# Designing a nanobody against RNA 2',3'-cyclic phosphodiesterase

The target is RNA 2',3'-cyclic phosphodiesterase from Bacilli.

Target sequence: MSGAPHYFIGIHLPEELQNYFSKWQEALTNKLPYKQWYNKKDLHITLKFLGAMEEEKLDMLSESLLSAKNFSSFDIQLGGIGTFGNPTKPRVLWAGVQKNDRLEELHHLVEQRAAQLGFPKENRIYRPHITLAKRWKAHPQEDYTDSLTNIQKQYTETKIMHVGEVIVFQIHPGRKQKYEPVKTYVLRKVSNS

Starting nanobody, numbered sequentially along its chain: QVQLVESGGGSVQAGGSLRLSCAASGVISDIIQIGWFRQAPGKQREFVAAIELYEGEIYYADSVKGRFTITRDNAKNTMYLQMDSLKPEDTAVYYCNARVLKGGLSSYQYWGQGTQVTVSS

Predicted complex (target, then binder):
Amino acid sequence: MSGAPHYFIGIHLPEELQNYFSKWQEALTNKLPYKQWYNKKDLHITLKFLGAMEEEKLDMLSESLLSAKNFSSFDIQLGGIGTFGNPTKPRVLWAGVQKNDRLEELHHLVEQRAAQLGFPKENRIYRPHITLAKRWKAHPQEDYTDSLTNIQKQYTETKIMHVGEVIVFQIHPGRKQKYEPVKTYVLRKVSNS
Amino acid sequence: QVQLVESGGGSVQAGGSLRLSCAASGVISDIIQIGWFRQAPGKQREFVAAIELYEGEIYYADSVKGRFTITRDNAKNTMYLQMDSLKPEDTAVYYCNARVLKGGLSSYQYWGQGTQVTVSS
Repeated sequence: MSGAPHYFIGIHLPEELQNYFSKWQEALTNKLPYKQWYNKKDLHITLKFLGAMEEEKLDMLSESLLSAKNFSSFDIQLGGIGTFGNPTKPRVLWAGVQKNDRLEELHHLVEQRAAQLGFPKENRIYRPHITLAKRWKAHPQEDYTDSLTNIQKQYTETKIMHVGEVIVFQIHPGRKQKYEPVKTYVLRKVSNS
Repeated sequence: QVQLVESGGGSVQAGGSLRLSCAASGVISDIIQIGWFRQAPGKQREFVAAIELYEGEIYYADSVKGRFTITRDNAKNTMYLQMDSLKPEDTAVYYCNARVLKGGLSSYQYWGQGTQVTVSS
């Protein structure tokens, strides 16, 4: 067996939103030359990449993350189109996640628990997003700046998502659906209405 | 709101060097990419170089690779374009550009006023 398994901590999209964003992917796959369009069941919001780890460290992290059960569930707003990378042929195409103080607090909790186990601290500003596609293809037309601007203007609808779980995912690079939930932490249910 | 101010343009002979600067101000924490485009008379604007700030990756147009270097001074919120081995075809108005997040959902582009670079043979 080569290499230890790889993991990340994230937020799962419910089926309704997987279906919604897959329609964006279907509409855009003919317009933008990406090598990899995410399987809709793999759509997620990353809280922290963990990399390779042995089973013992996964167990220790799983114990540390039990405190997430005390975190109250909350809603976030999703939508919009953005990119990371080369502005003419961006490496990553994403659906946006509205800036949200509760999501930032949850991210901080996850970073804090991982740091206690020696995982590297993230120094970048947290920029939550839902990756739709990545890895730009070689293409004779090299400047998609105007096309991307027009797409961004067309994809402005937003959706509300309830964040009720934090999940440790195992990554299976060879599968069609690559991300397997291996631990699930149900957040505290908010009874305030 | 982001404001971008370019400086450093001018005239040089082929083979010479220039250094452009772009100072950013305003809500700069939301900038996710900053870079340079150029436009020669009668031609479409074209990409030159950019720093993508999420992962720190740097991109160059094929026509300038190995000759131009983009750098950033975070303390001064200033980006630089060092242009070496300049050719007459580098003659253009150079524009600083920033892509800025709009509340996490999408992004806007902001442009500087442009600075002229002229390379004579």

All structures and effects described here are computational predictions of the binding interface, and none has been measured.

## The CDR3 loop

The first variant combines Gly104His and Ser107Asp. In the starting binder, Gly104 makes a backbone hydrogen bond with target Val97, and Ser107 a hydrogen bond to target Gln152. The predicted affinity falls far below that of the starting design, which is retained. No reliable binding arrangement emerges. Histidine may crowd a close backbone approach, or aspartate may be costly to bury.

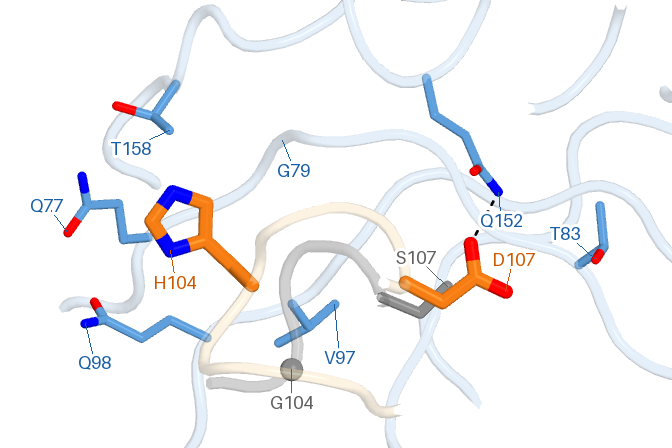
Gly104His and Ser107Asp near target Val97, Gln98 and Gln152, with old side chains in gray, new ones in orange and target residues in blue. Here and below, any dashes link polar atoms that lie close in one sampled model; the text follows the consensus of the predictions, so the two can differ.

The next variant pairs Glu57Arg, in CDR2, with Leu105Gly. Glu57 forms a salt bridge with target Arg91, while Leu105 lies against target Gln77, Leu78, Gly79, Val97 and Gln98. The pair is predicted to be highly detrimental to binding and is discarded. The complex cannot be modelled with confidence, but both replacements are plausible causes: one brings a positive charge toward Arg91, and the other removes a well-packed side chain.

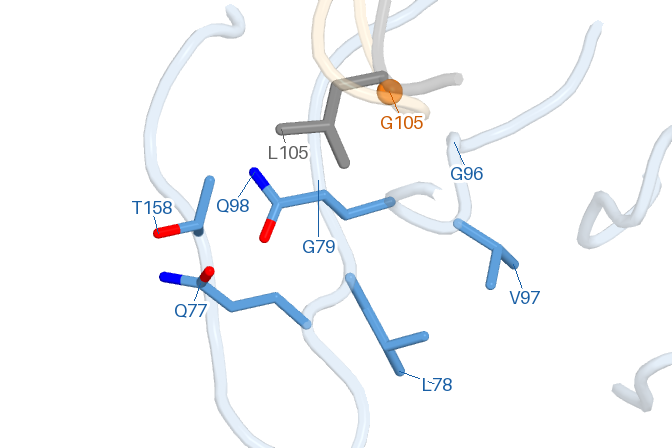
Leu105Gly beside target Gln77, Leu78, Gly79, Val97 and Gln98.

Leu105Phe alone puts an aromatic ring on the same target patch, around Gly79 and Val97. The model suggests looser binding, so leucine stays. Phenylalanine reaches target Gly96 and Thr158 but leaves Gln77 and Leu78, and binder Gly104 loses its bond to Val97. The rigid ring probably displaces the loop, a cost that a new hydrogen bond from binder Arg99 to target Thr83 does not repay.

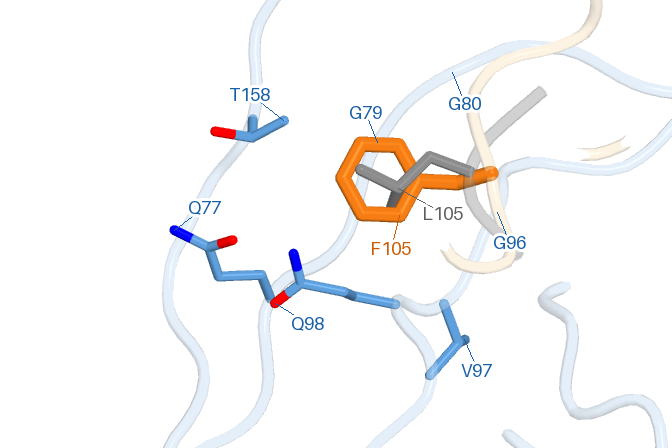
Leu105Phe among target Gly79, Gly96, Val97, Gln98 and Thr158.

Gly104Thr with Leu105Ile changes both binder residues that meet target Val97. This form is expected to grip the target far less tightly and is set aside. Its placement is too uncertain to read contacts from. Both new side chains branch next to the backbone, which may keep the loop from adopting its bound shape.

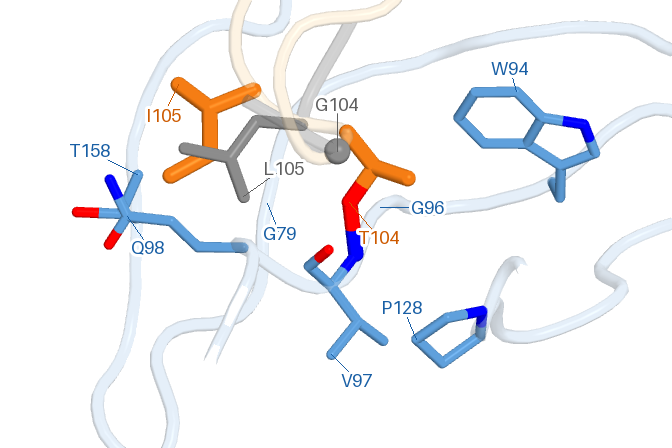
Gly104Thr and Leu105Ile near target Gly79, Gly96, Val97 and Gln98.

## CDR1 and the surface from Phe84 to Arg127

Asp30Pro replaces a binder residue that only grazes target Arg127. The variant underperforms the starting design in predicted binding and is dropped. Proline is equally peripheral, but neighbouring Ser29 loses its backbone hydrogen bond to Arg127. Although polar contacts appear elsewhere, proline's restricted backbone may hold CDR1 in a less suitable shape.

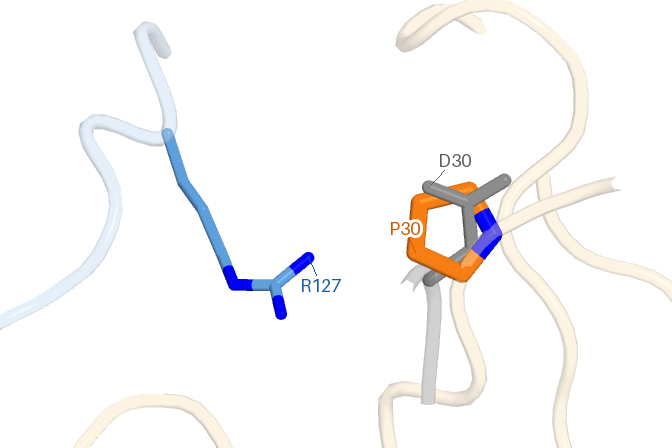
Asp30Pro beside target Arg127.

Ile32Val is combined with Ser107Thr. Ile32 rests on target Phe84 and Arg127, and Ser107 bonds to target Gln152. Predicted binding is essentially unchanged, and the starting design stands. The shorter valine no longer reaches Phe84, and threonine only brushes target Ile81 and Gln152. Binder Ser29 and Leu101 lose hold of Arg127, perhaps offset by gains such as a salt bridge from binder Glu55 to target Arg124.

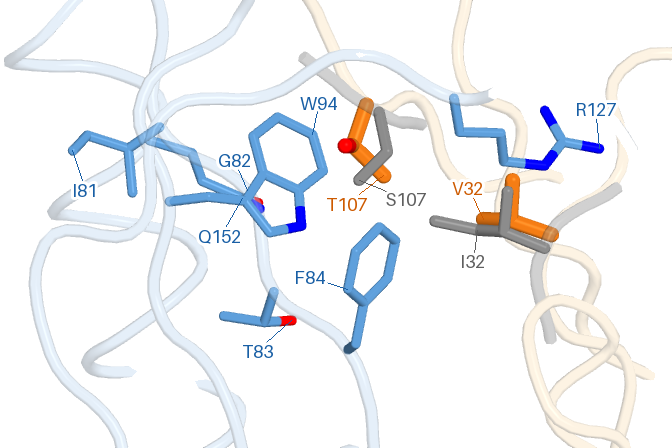
Ile32Val and Ser107Thr with target Ile81, Phe84, Arg127 and Gln152.

Gln33Asn shortens a binder side chain that hydrogen-bonds to the backbone of target Gly85 and touches Pro87. Its computed affinity exceeds that of the starting design, making it the best design so far. Asparagine keeps the hydrogen bond but gives up Pro87, and the bridge from binder Glu55 to target Arg124 appears again. The shorter amide may make the same bond at a smaller cost in flexibility.

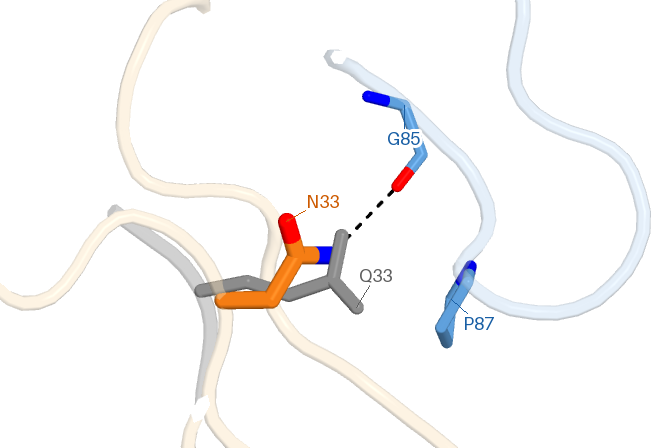
Gln33Asn beside target Gly85 and Pro87.

## The target strands around Gly79 and Val97

With Asn33 in place, the next variant adds Leu105Arg and Ser107Thr. Leu105 covers the target patch around Gly79 and Val97, while Ser107 bonds to target Gln152. The pair is predicted to benefit binding, and both replacements are carried forward. Arginine lies along target Gly79, Gly96, Val97 and Gln98 and hydrogen-bonds to Gln98, as does the backbone of binder Gly103. Threonine makes only light contacts. Arginine's long stem and polar tip seem suited to this partly polar patch, although the pairing prevents crediting it alone.

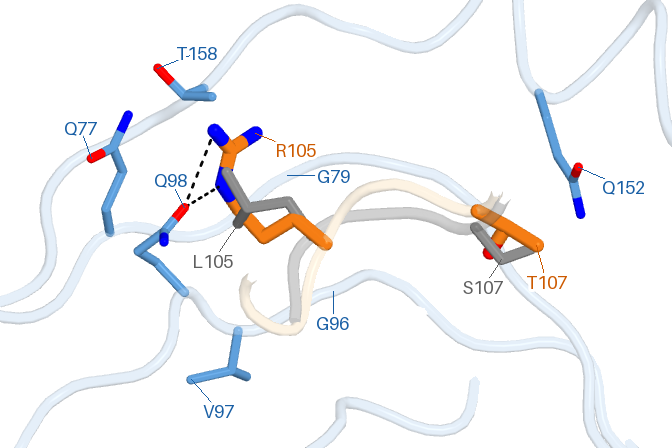
Leu105Arg and Ser107Thr with target Gly79, Val97, Gln98 and Gln152.

Tyr59Gln is then paired with Arg105Thr. Tyr59 covers target Gly85 and Asn86 and hydrogen-bonds to Arg91, and Arg105 bonds to target Gln98. Binding is likely much looser according to the model, so neither is kept. Glutamine bonds to Asn86 but abandons Gly85 and Arg91. Threonine still touches the patch, yet the hydrogen bonds to Gln98 disappear. The loss probably reflects weakening at both sites.

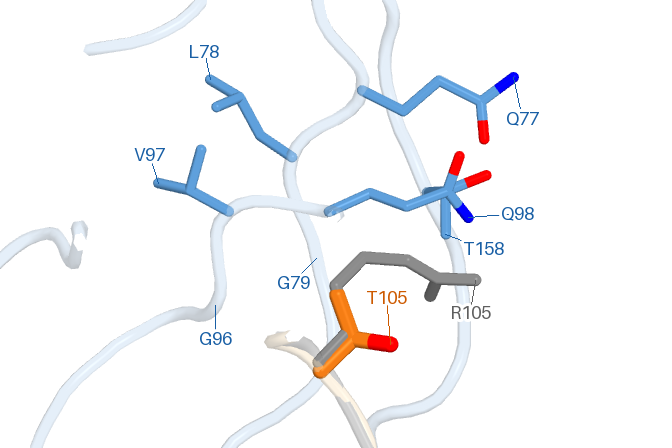
Arg105Thr against target Gly79, Gly96, Val97 and Gln98.

Gly103Tyr and Gly104Val add side chains where the binder's backbone bonds to target Val97, Gln98 and Lys99. This form has a far weaker predicted grip and is rejected. The new side chains touch the target, but those backbone bonds vanish and binder Arg105 leaves target Gly79, Gly96 and Val97. The glycines apparently permit a close approach that added bulk prevents.

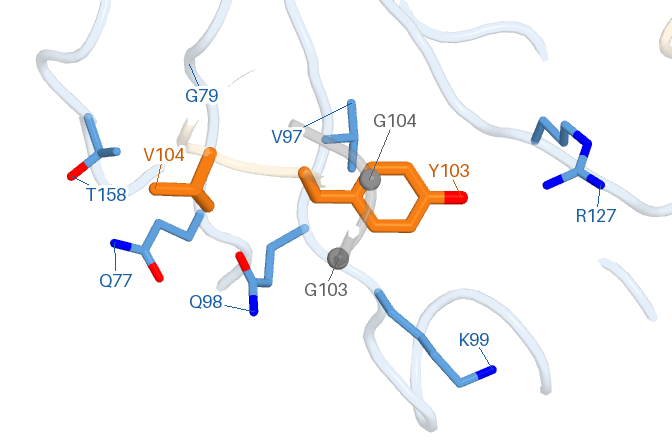
Gly103Tyr and Gly104Val near target Val97, Gln98 and Lys99, with the old binder laid onto the new pose.

Ala50Lys with Arg105Tyr replaces a small binder residue against target Pro87 and the arginine bonded to target Gln98. In the predictions, the variant greatly underperforms the best design so far and is discarded. No dependable model of the complex results. Lysine may not fit beside Pro87, and tyrosine may share phenylalanine's difficulty at position 105.

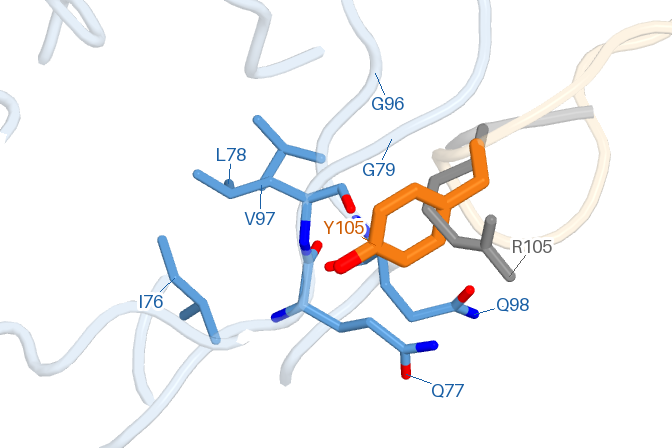
Arg105Tyr near target Gln77, Gly79, Val97 and Gln98, with the variant laid onto the earlier design's pose.

## The target loop from Gly85 to Arg91 and its surroundings

Glu52Asp is combined with Arg99Gly. Glu52 touches target Gly85 and forms a salt bridge with Arg91, while binder Arg99 hydrogen-bonds to target Thr83. Predicted binding improves, and this becomes the best design so far. Aspartate preserves both of glutamate's interactions, whereas glycine makes no lasting contact. Binder Asn33 trades its Gly85 bond for contact with target Pro87, and framework Arg45 gains salt bridges to target Asp143 and Asp146. Shorter side chains may let the binder settle differently, but their contributions cannot be separated.

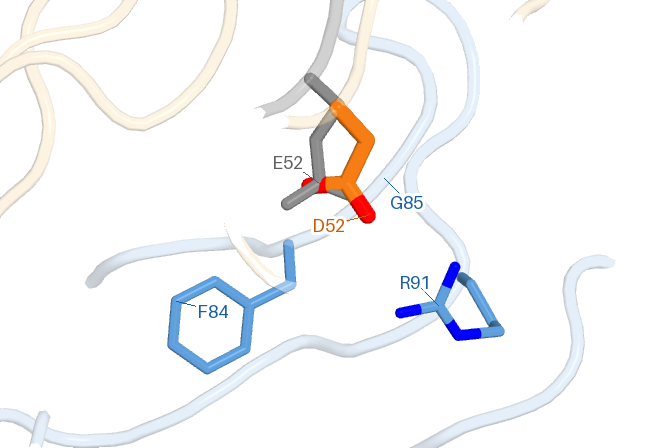
Glu52Asp with target Phe84, Gly85 and Arg91.

Asn33Gln and Arg105Leu restore two original residues, replacing the asparagine on target Pro87 and the arginine bonded to target Gln98. The predicted affinity roughly equals that of the best design so far, which is retained. Glutamine also touches Pro87. Leucine loses the Gln98 bond but gains a backbone bond with target Ile81, and framework Phe37 and Phe47 reach Pro87. Such compensation suggests that Asn33 and Arg105 are not essential in this setting.

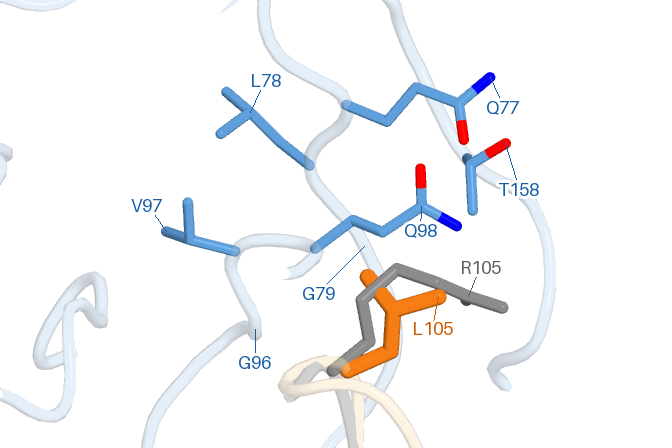
Arg105Leu beside target Gly79, Val97, Gln98 and Thr158.

Tyr59Asn comes with Ser106Asn. Tyr59 spans target Gly85, Asn86 and Arg91, while Ser106 skims target Gly80, Ile81, Gly82 and Trp94. The pair is predicted to harm binding severely and is not adopted. Asn106 gains a hydrogen bond to the Ile81 backbone, and polar contacts form elsewhere, but Asn59 touches only Asn86. Losing the ring is a plausible cause, though position 106 may contribute.

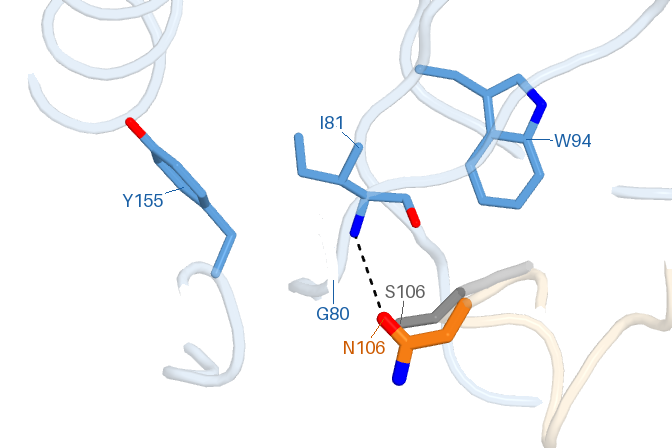
Ser106Asn near target Gly80, Ile81 and Trp94.

Tyr59Phe removes only the binder hydroxyl that bonds to target Arg91. Modelled binding is on par with the best design so far, and tyrosine stays. Phenylalanine still covers target Gly85 and Asn86. Read alongside the glutamine and asparagine variants, this suggests that the ring matters more than the hydrogen bond.

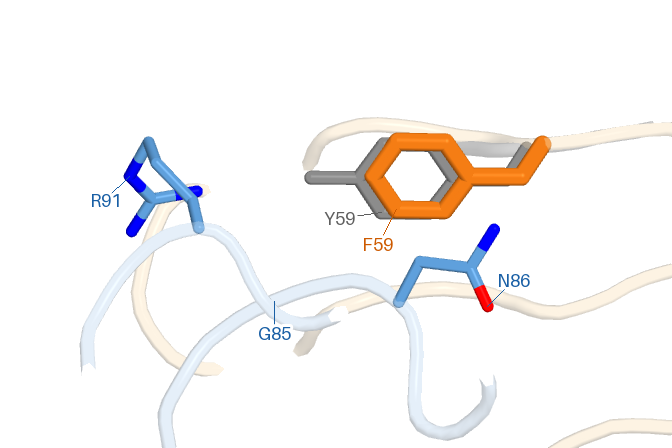
Tyr59Phe with target Gly85, Asn86 and Arg91.

## The whole interface

The best design overall carries Gln33Asn, Glu52Asp, Arg99Gly, Leu105Arg and Ser107Thr. It is predicted to bind far better than the starting nanobody, with a confidently modelled interface.

Final sequence: QVQLVESGGGSVQAGGSLRLSCAASGVISDIINIGWFRQAPGKQREFVAAIDLYEGEIYYADSVKGRFTITRDNAKNTMYLQMDSLKPEDTAVYYCNAGVLKGGRSTYQYWGQGTQVTVSS

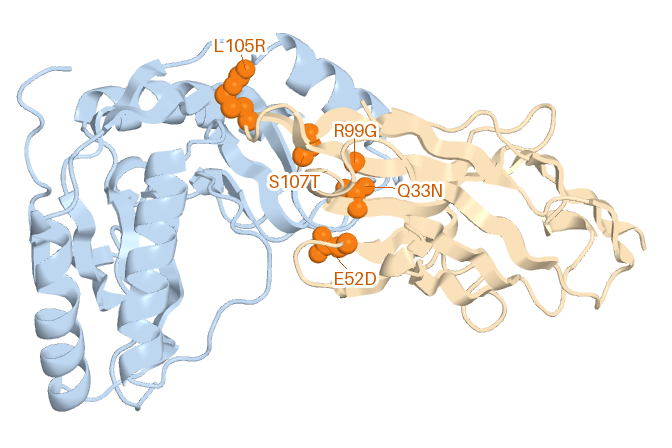
The final complex, with the target in pale blue, the binder in pale orange and side chains that differ from the start as orange spheres.

Along the target's Val97 to Lys99 segment, the predictions favor a closely fitting CDR3, with glycines at binder positions 103 and 104 and a flexible arginine or leucine at 105. Binder position 107 accepts serine or threonine, the latter contacting target Ile81, Trp94 and Gln152 in the final model.

At the target's Gly85 to Arg91 loop, they favor an aromatic ring at binder position 59, an amide at 33 and a small residue at 50. Acidic binder residues at 52 and 55 pair with target Arg91, and Arg45 meets target Asp143 and Asp146. Binder Ile32, Tyr54 and Leu101 supply nonpolar surface around target Phe84, Trp94 and Arg127.

The clearest replacements to avoid are proline at binder position 30 and phenylalanine at 105. Paired replacements also argue, less directly, against bulk at 103 and 104, short side chains at 105, loss of the ring at 59, and positive charge at 50 or 57.